# A minibinder on the helical face of a phosphohydrolase

The target was a phosphohydrolase from Mycobacteriales, possibly just one domain of it: MRLVFDVSTPVIANHTVRSYLFARELAAAKGMRYDDEVVFLTCLLHDLGVTEHGAGSQRFEVDGADAAQRFLLSRGVAEERIRTVWEGIALHTSLGLAERFGAEQAVTFFGISLDIDGRERGLLSGEFVERVLQAWPRHDLGYAIADLIARDVAADPRKAPPFTFPALVHGSGITFEDVVANSGWGDRPVTP

The starting design was a 64-residue minibinder: MSFLERLIEEAEKEAEEEGLSGVKSLLVALFKTDDPETRERILEIAKKASERDEEAREIYKKHV

Modelled complex:
Amino acid sequence: MRLVFDVSTPVIANHTVRSYLFARELAAAKGMRYDDEVVFLTCLLHDLGVTEHGAGSQRFEVDGADAAQRFLLSRGVAEERIRTVWEGIALHTSLGLAERFGAEQAVTFFGISLDIDGRERGLLSGEFVERVLQAWPRHDLGYAIADLIARDVAADPRKAPPFTFPALVHGSGITFEDVVANSGWGDRPVTP
Amino acid sequence: MSFLERLIEEAEKEAEEEGLSGVKSLLVALFKTDDPETRERILEIAKKASERDEEAREIYKKHV
């Protein structure tokens, strides 16, 4: 687990640590109980899919989850804990889904979401957030991570299935109307 | 042994091998606890690590 700090670039590594520290504070503010080590593992490993180490041919959330699973299996982690980590990583961009799977998946999602889009930042003290940002600088994470995702998708379009977060970031989105129009069923729009 | 204690022990081992990596790991542990005795132990380990690496020393100074 401590070796994970050595396999990520500074922008990604800092993001994973901030996600964990924010997840803990959000969970405390919400009165949630959770397995602290599982949340730690899930946060620290969650972006392996945007690293050379963890990248494959799937959307980065799934590549990352699979890479984390392989790593944790090699370390003898119990299968139930690995499944929780896998779910937390696979769902970490899926608002409304991650929260339904368990406390650790929810807490992980809250921390990662805060660090990306600022969701629920107001639940944390400004002093705490400033100390975290000072210790673990952002390095323009929002644009840096978007660039990494877009480059990976450009190199391998299989990483951006329709209606997924990677497809949205890359700008390769098709509409549901496009899907219907190309279905071959001959369905017709309902006129206003 | 608690998860926090395991984290501190691993960070101490890393600090003995690589001062910067160890100090970064100790900062995570420091954010996790308000216990004065535990915090003092973490900072003592980080101080030793900072003496071996200029970049680790800069990080240590910012948190002392």

The site was largely helical. Target residues Tyr20, Leu21, Phe40, Phe128, Val132 and the loop residue Trp136 offered nonpolar surface, with Arg2, Arg24, Asp36 and Glu37 supplying charge. The binder met them mainly with its first two helices.

All structures and binding outcomes here were computed, not measured. Each step introduced substitutions into the best design so far, called the reference, and was judged against it.

## Helix 1 and the start of helix 2

The first step was F3R/E14R/K32Y. In the binder, Phe3 lay against target Asp36, Glu37 and Phe40, Glu14 touched target Arg2, and Lys32 engaged target Tyr20, Arg24 and Asp36. The variant was predicted to underperform the reference badly, and it had no reliable pose. Losing a ring and placing arginine near target Arg2 could both have hurt.

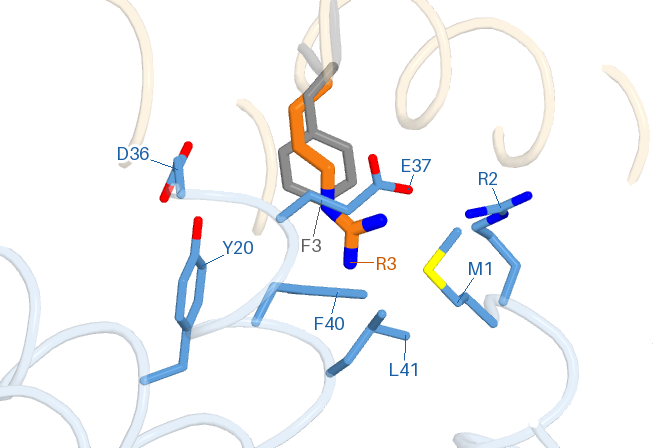
F3R overlaid on the reference pose near target Asp36, Glu37 and Phe40, with the old side chain gray, the new one orange and target residues blue. In every panel, a dashed line is a polar contact in that particular model; some don't hold up in repeat predictions, and the text doesn't count them.

Next, S25K replaced a serine in binder helix 2 that had no consistent contact. The modelled hold on the target was far looser, and the binding position became uncertain. Perhaps a long, positive side chain could not be accommodated so near target Arg2.

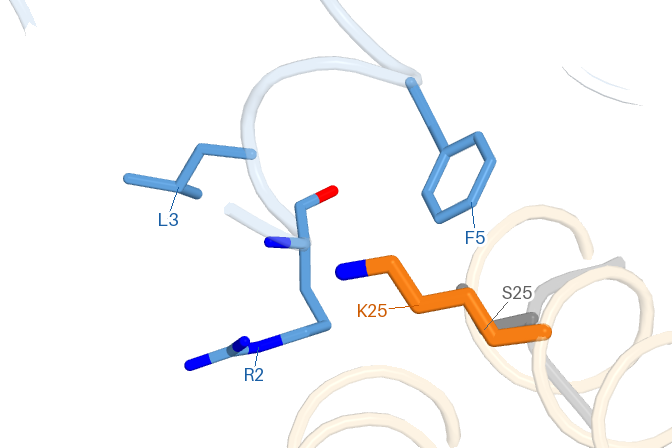
S25K overlaid on the reference pose beside target Arg2, Leu3 and Phe5.

E14A/S21R changed binder Glu14, which rested on target Arg2, and Ser21, which had no regular partner. The model estimated that the pair sharply diminished binding, and it could not place the binder with confidence. Removing an acid and adding a base plausibly made this region less welcoming to that arginine.

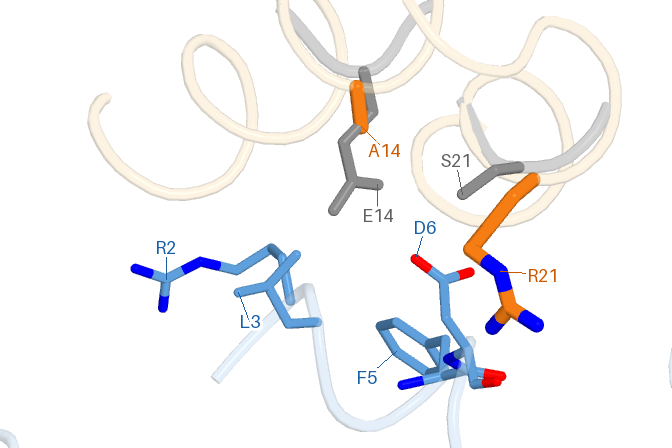
E14A/S21R overlaid on the reference pose near target Arg2, Phe5 and Asp6.

E10R/E14K reversed two charges on binder helix 1, where Glu10 had no lasting contact and Glu14 met target Arg2. The predicted complex was much weaker and its geometry unsettled. Repulsion from Arg2 was again a reasonable suspect, although Glu14 was never changed alone.

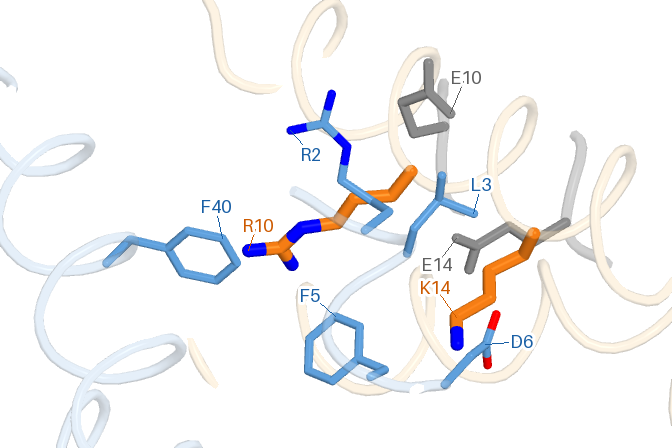
E10R/E14K overlaid on the reference pose near target Arg2, Asp6 and Phe40.

R6H altered binder Arg6, which formed a salt bridge with target Glu37. The computed result was a large loss, with no dependable pose. Histidine is shorter than arginine and mostly neutral, so it probably could not sustain the ion pair.

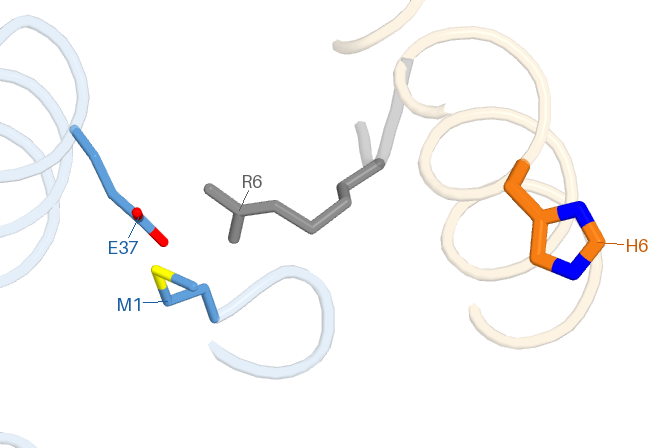
R6H overlaid on the reference pose with target Met1 and Glu37.

R6E/E10R/S21D changed the same salt-bridging arginine along with binder Glu10 and Ser21, neither of which had a settled partner. Predicted binding trailed the reference by a wide margin, and no convincing arrangement emerged. An acid facing target Glu37 would turn attraction into repulsion, though the other substitutions may have contributed.

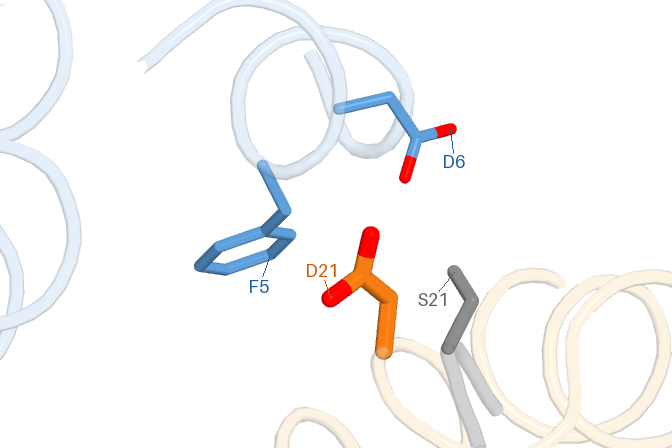
S21D overlaid on the reference pose beside target Phe5 and Asp6.

## Around target Tyr20, Phe40 and Trp136

F3V/V28I changed two nonpolar binder residues: Phe3, by target Asp36, Glu37 and Phe40, and Val28 in helix 2, against target Trp136. In the predictions it fell far short of the reference and lacked a trustworthy pose. Valine would cover much less surface than phenylalanine, but this step could not separate the two effects.

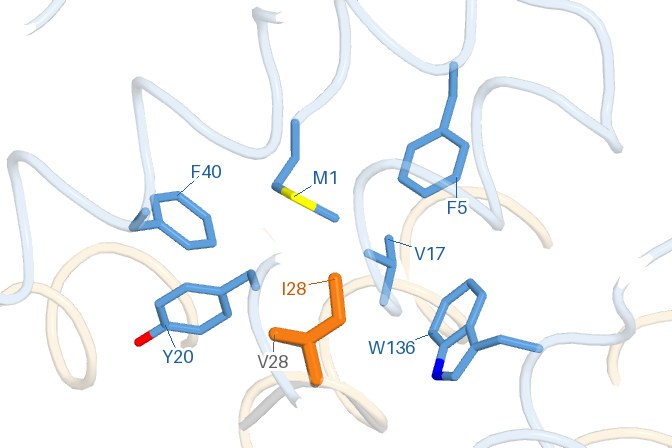
V28I among target Met1, Val17, Tyr20, Phe40 and Trp136.

F3W enlarged the binder ring that sat against target Asp36, Glu37 and Phe40. The computed grip was looser, and the placement was doubtful. Aromatic character was apparently not enough, and the bulkier indole may have fitted poorly.

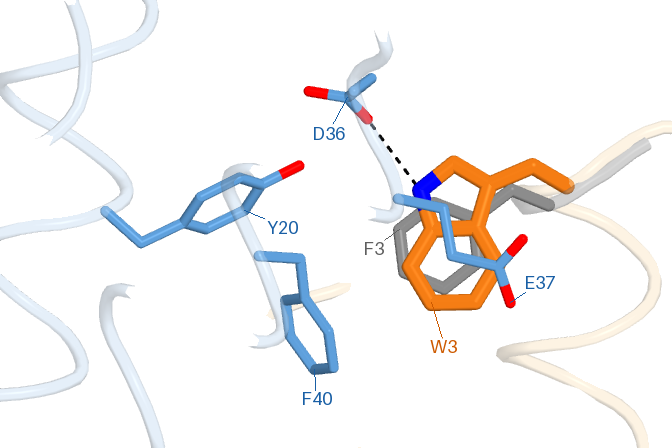
F3W beside target Tyr20, Asp36, Glu37 and Phe40.

K32Q took the charge off binder Lys32, which hydrogen-bonded to target Tyr20, leaned on Tyr20 and Arg24, and formed a salt bridge with Asp36. The model estimated that binding was about unchanged. Glutamine kept the packing but neither polar bond. Relief from the neighboring positive charge of target Arg24 may have offset those losses.

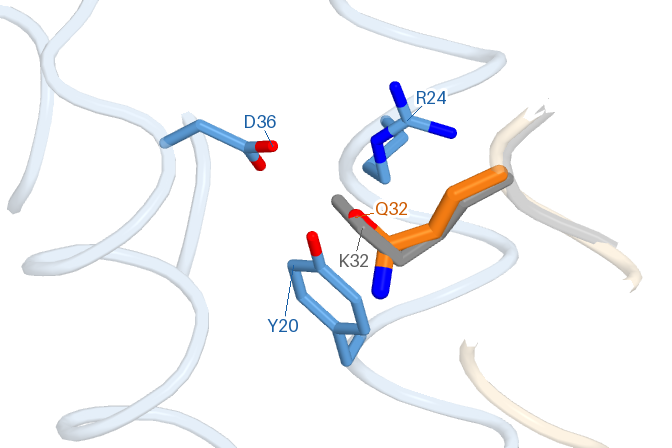
K32Q with target Tyr20, Arg24 and Asp36.

F3L/L7K again replaced binder Phe3, together with Leu7, which only grazed target Phe40. The modelled complex was far weaker and had no well-defined pose. Leucine may have been a poor stand-in for the ring, and lysine brought charge to a nonpolar spot.

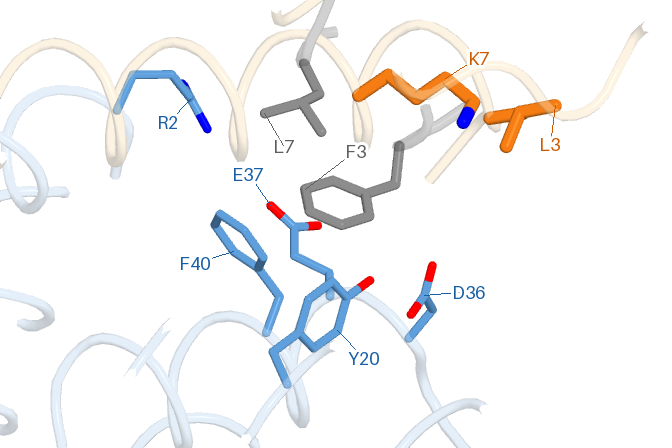
F3L/L7K overlaid on the reference pose near target Asp36, Glu37 and Phe40.

V28I was then tried alone, adding one carbon to the binder valine that touched target Trp136. The result was a predicted gain, and the variant became the reference. Isoleucine kept Trp136 and also reached target Met1, Val17, Tyr20 and Phe40, apparently filling spare room in a hydrophobic hollow. That pointed to F3V as the likely problem in the earlier pairing.

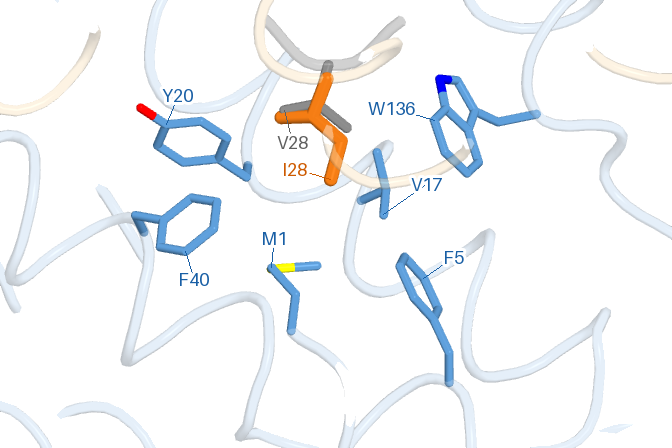
V28I surrounded by target Met1, Phe5, Val17, Tyr20, Phe40 and Trp136.

K32M returned to the binder lysine lying among target Tyr20, Arg24 and Asp36. Computed binding surpassed the reference, and the substitution was carried forward. Methionine packed against Tyr20 and Arg24 without the salt bridge to Asp36. Since glutamine had only broken even, neutrality alone seemed insufficient; a flexible, nonpolar chain probably better suited the tyrosine ring and the arginine's aliphatic stem.

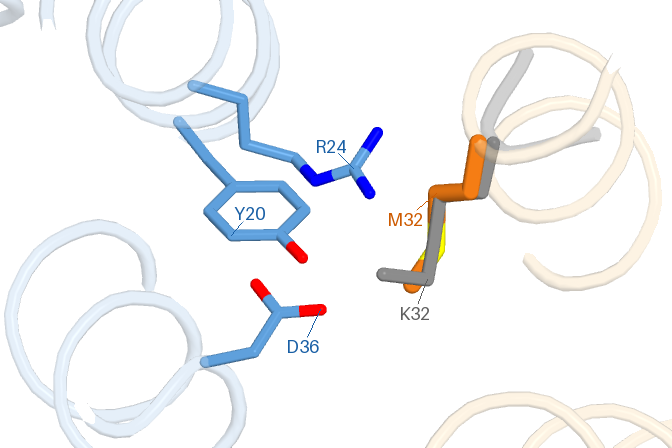
K32M beside target Tyr20, Arg24 and Asp36.

## The edges of the site and the outer helices

E18D/K24R shortened binder loop residue Glu18, which sat near the similarly charged target Asp6, and replaced binder Lys24, which touched target Phe5 and Trp136. The pair was predicted to outperform the reference and took its place.

Binder Asp18 formed a salt bridge with target Arg2, while binder Glu17 lost its own. The binder's new Arg24 kept Phe5 but left Trp136. Elsewhere, target Phe40 was contacted by binder Ile28 and no longer by Leu7, and binder Arg39 came near target Arg131. Exchanging an acid–acid encounter for an ion pair may have helped, but neither substitution was tested alone.

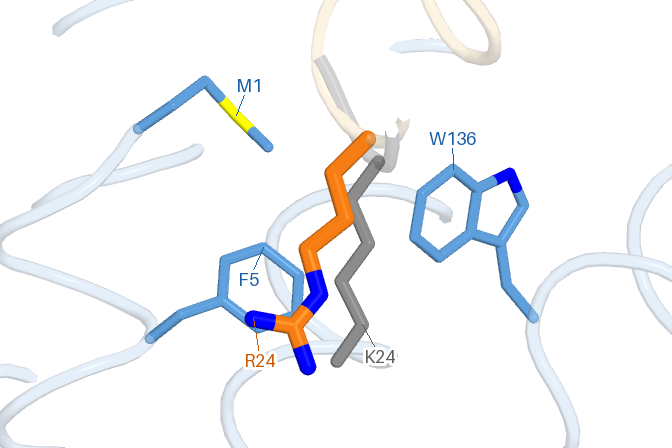
K24R with target Met1, Phe5 and Trp136.

M32Y/K62R/H63G spanned binder helices 2 and 4. Met32 packed on target Tyr20 and Arg24, with a backbone hydrogen bond to the latter, while Lys62 had no regular contact and His63 rested on target Ala135. The predicted hold was much looser.

Tyr32 traded target Tyr20 for Leu21, hydrogen-bonding to its backbone. Arg62 bonded to the backbone of target Gln134 and Ala135, which Gly63 hardly reached. Despite some added packing elsewhere, binder Leu27 and Ile28 both lost target Trp136, and Ile28 lost Phe40. The new hydrogen bonds seemingly could not pay for that disturbed hydrophobic center.

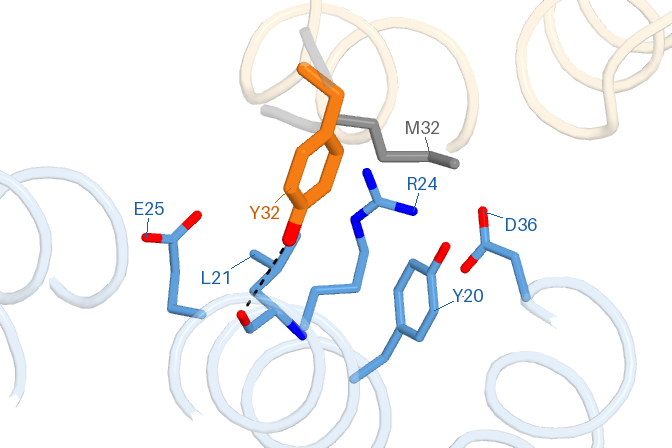
M32Y near target Tyr20, Leu21, Arg24 and Asp36.

D18E/R24F changed binder Asp18, paired with target Arg2, and binder Arg24, lying on target Phe5. The model estimated that this reduced binding. Glu18 kept the salt bridge, Phe24 turned to target Met1 and Trp136, and binder Leu20 picked up Phe5. These contacts offered no clear explanation for the drop.

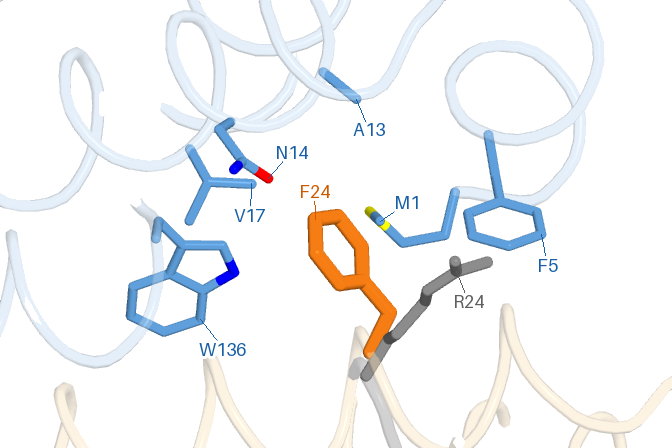
R24F near target Met1, Phe5, Val17 and Trp136.

D18E/L30H/K48R lengthened the same acid and changed binder Leu30 and Lys48, neither in steady contact with the target. The predicted complex was weaker. Glu18 still paired with target Arg2, now joined by binder Glu17, and target Phe40 passed from binder Ile28 back to Leu7. His30 and Arg48 found no partners. Both variants carrying D18E had lost ground, hinting that the shorter acid fitted better, though their other substitutions could have been responsible.

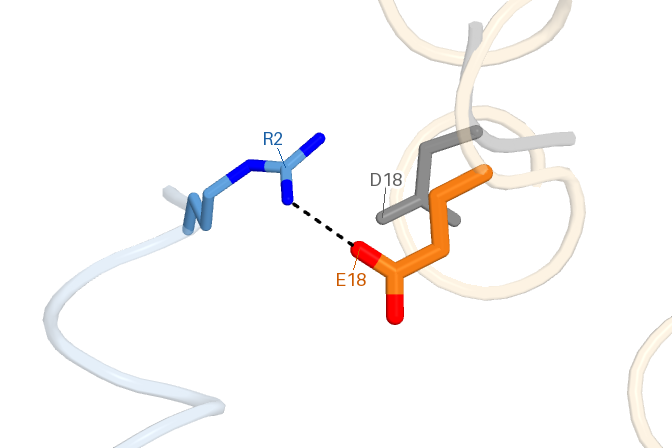
D18E beside target Arg2.

S21N/S25A/L43R replaced binder Ser21 and Ser25, which just brushed target Arg2 and Met1 respectively, and Leu43 in helix 3, which had no consistent contact. The computed result was a gain, and this became the reference.

Asn21 packed against target Met1 and Arg2, Ala25 settled on Met1, and binder Glu14 gained a salt bridge with Arg2. Arg43 stayed off the interface. Compact, neutral side chains probably allowed a closer fit at the target's N-terminus, in keeping with lysine's poor showing at position 25, but the credit belonged to the set.

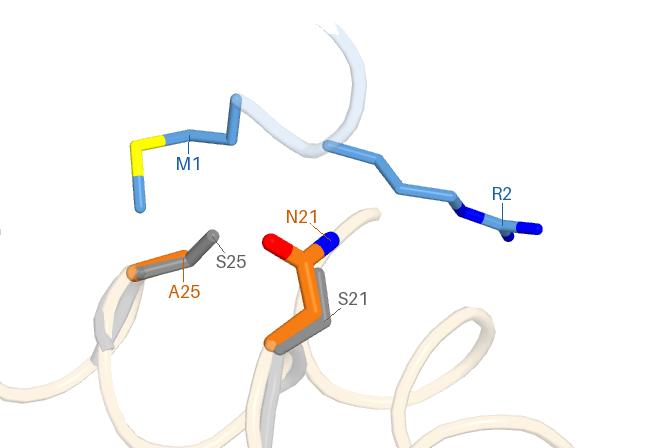
S21N/S25A against target Met1 and Arg2.

E44R reversed the charge of a residue in binder helix 3 with no steady partner on the target. Predicted binding resembled that of the reference, which was retained. The arginine also made no lasting contact, so its charge presumably mattered little there.

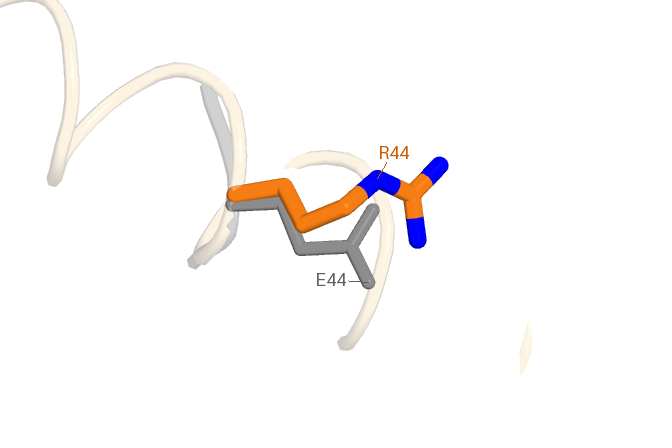
E44R, with no target residue close enough to be drawn.

## What this target wants

The best design carried E18D/S21N/K24R/S25A/V28I/K32M/L43R. It was predicted to bind far better than the start, with a confidently modelled interface.

Its sequence was: MSFLERLIEEAEKEAEEDGLNGVRALLIALFMTDDPETRERIREIAKKASERDEEAREIYKKHV

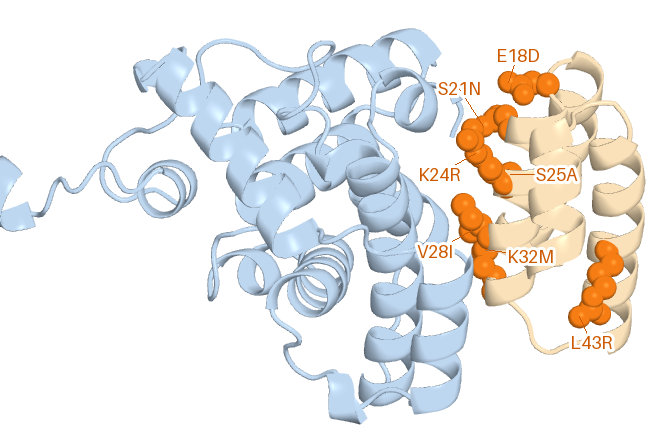
The whole final complex, with the target pale blue, the binder pale orange and side chains that differ from the start as orange spheres.

The predictions favored a nonpolar strip along binder helix 2: Leu27 on target Trp136, isoleucine at 28 reaching Met1, Val17, Tyr20 and Trp136, and methionine at 32 against Tyr20 and Arg24. Positions 28 and 32 had the clearest support, each having improved when changed alone. Binder Phe31, never varied, covered target Leu21, Phe128, Arg131, Val132 and Ala135, with His63 also touching Ala135.

On helix 1, they favored keeping phenylalanine at 3 against target Phe40 and arginine at 6 opposite Glu37. Around the target's N-terminus, the preferred design had acids at 14 and 18, compact neutral residues at 21 and 25, and an arginine at 24 resting on target Phe5, although that evidence came mostly from combined substitutions.

The predictions argued against resizing binder Phe3, giving up the Arg6 salt bridge, adding positive charge at 14, 21 or 25 near target Arg2, and gaining peripheral hydrogen bonds at the expense of packing on target Trp136.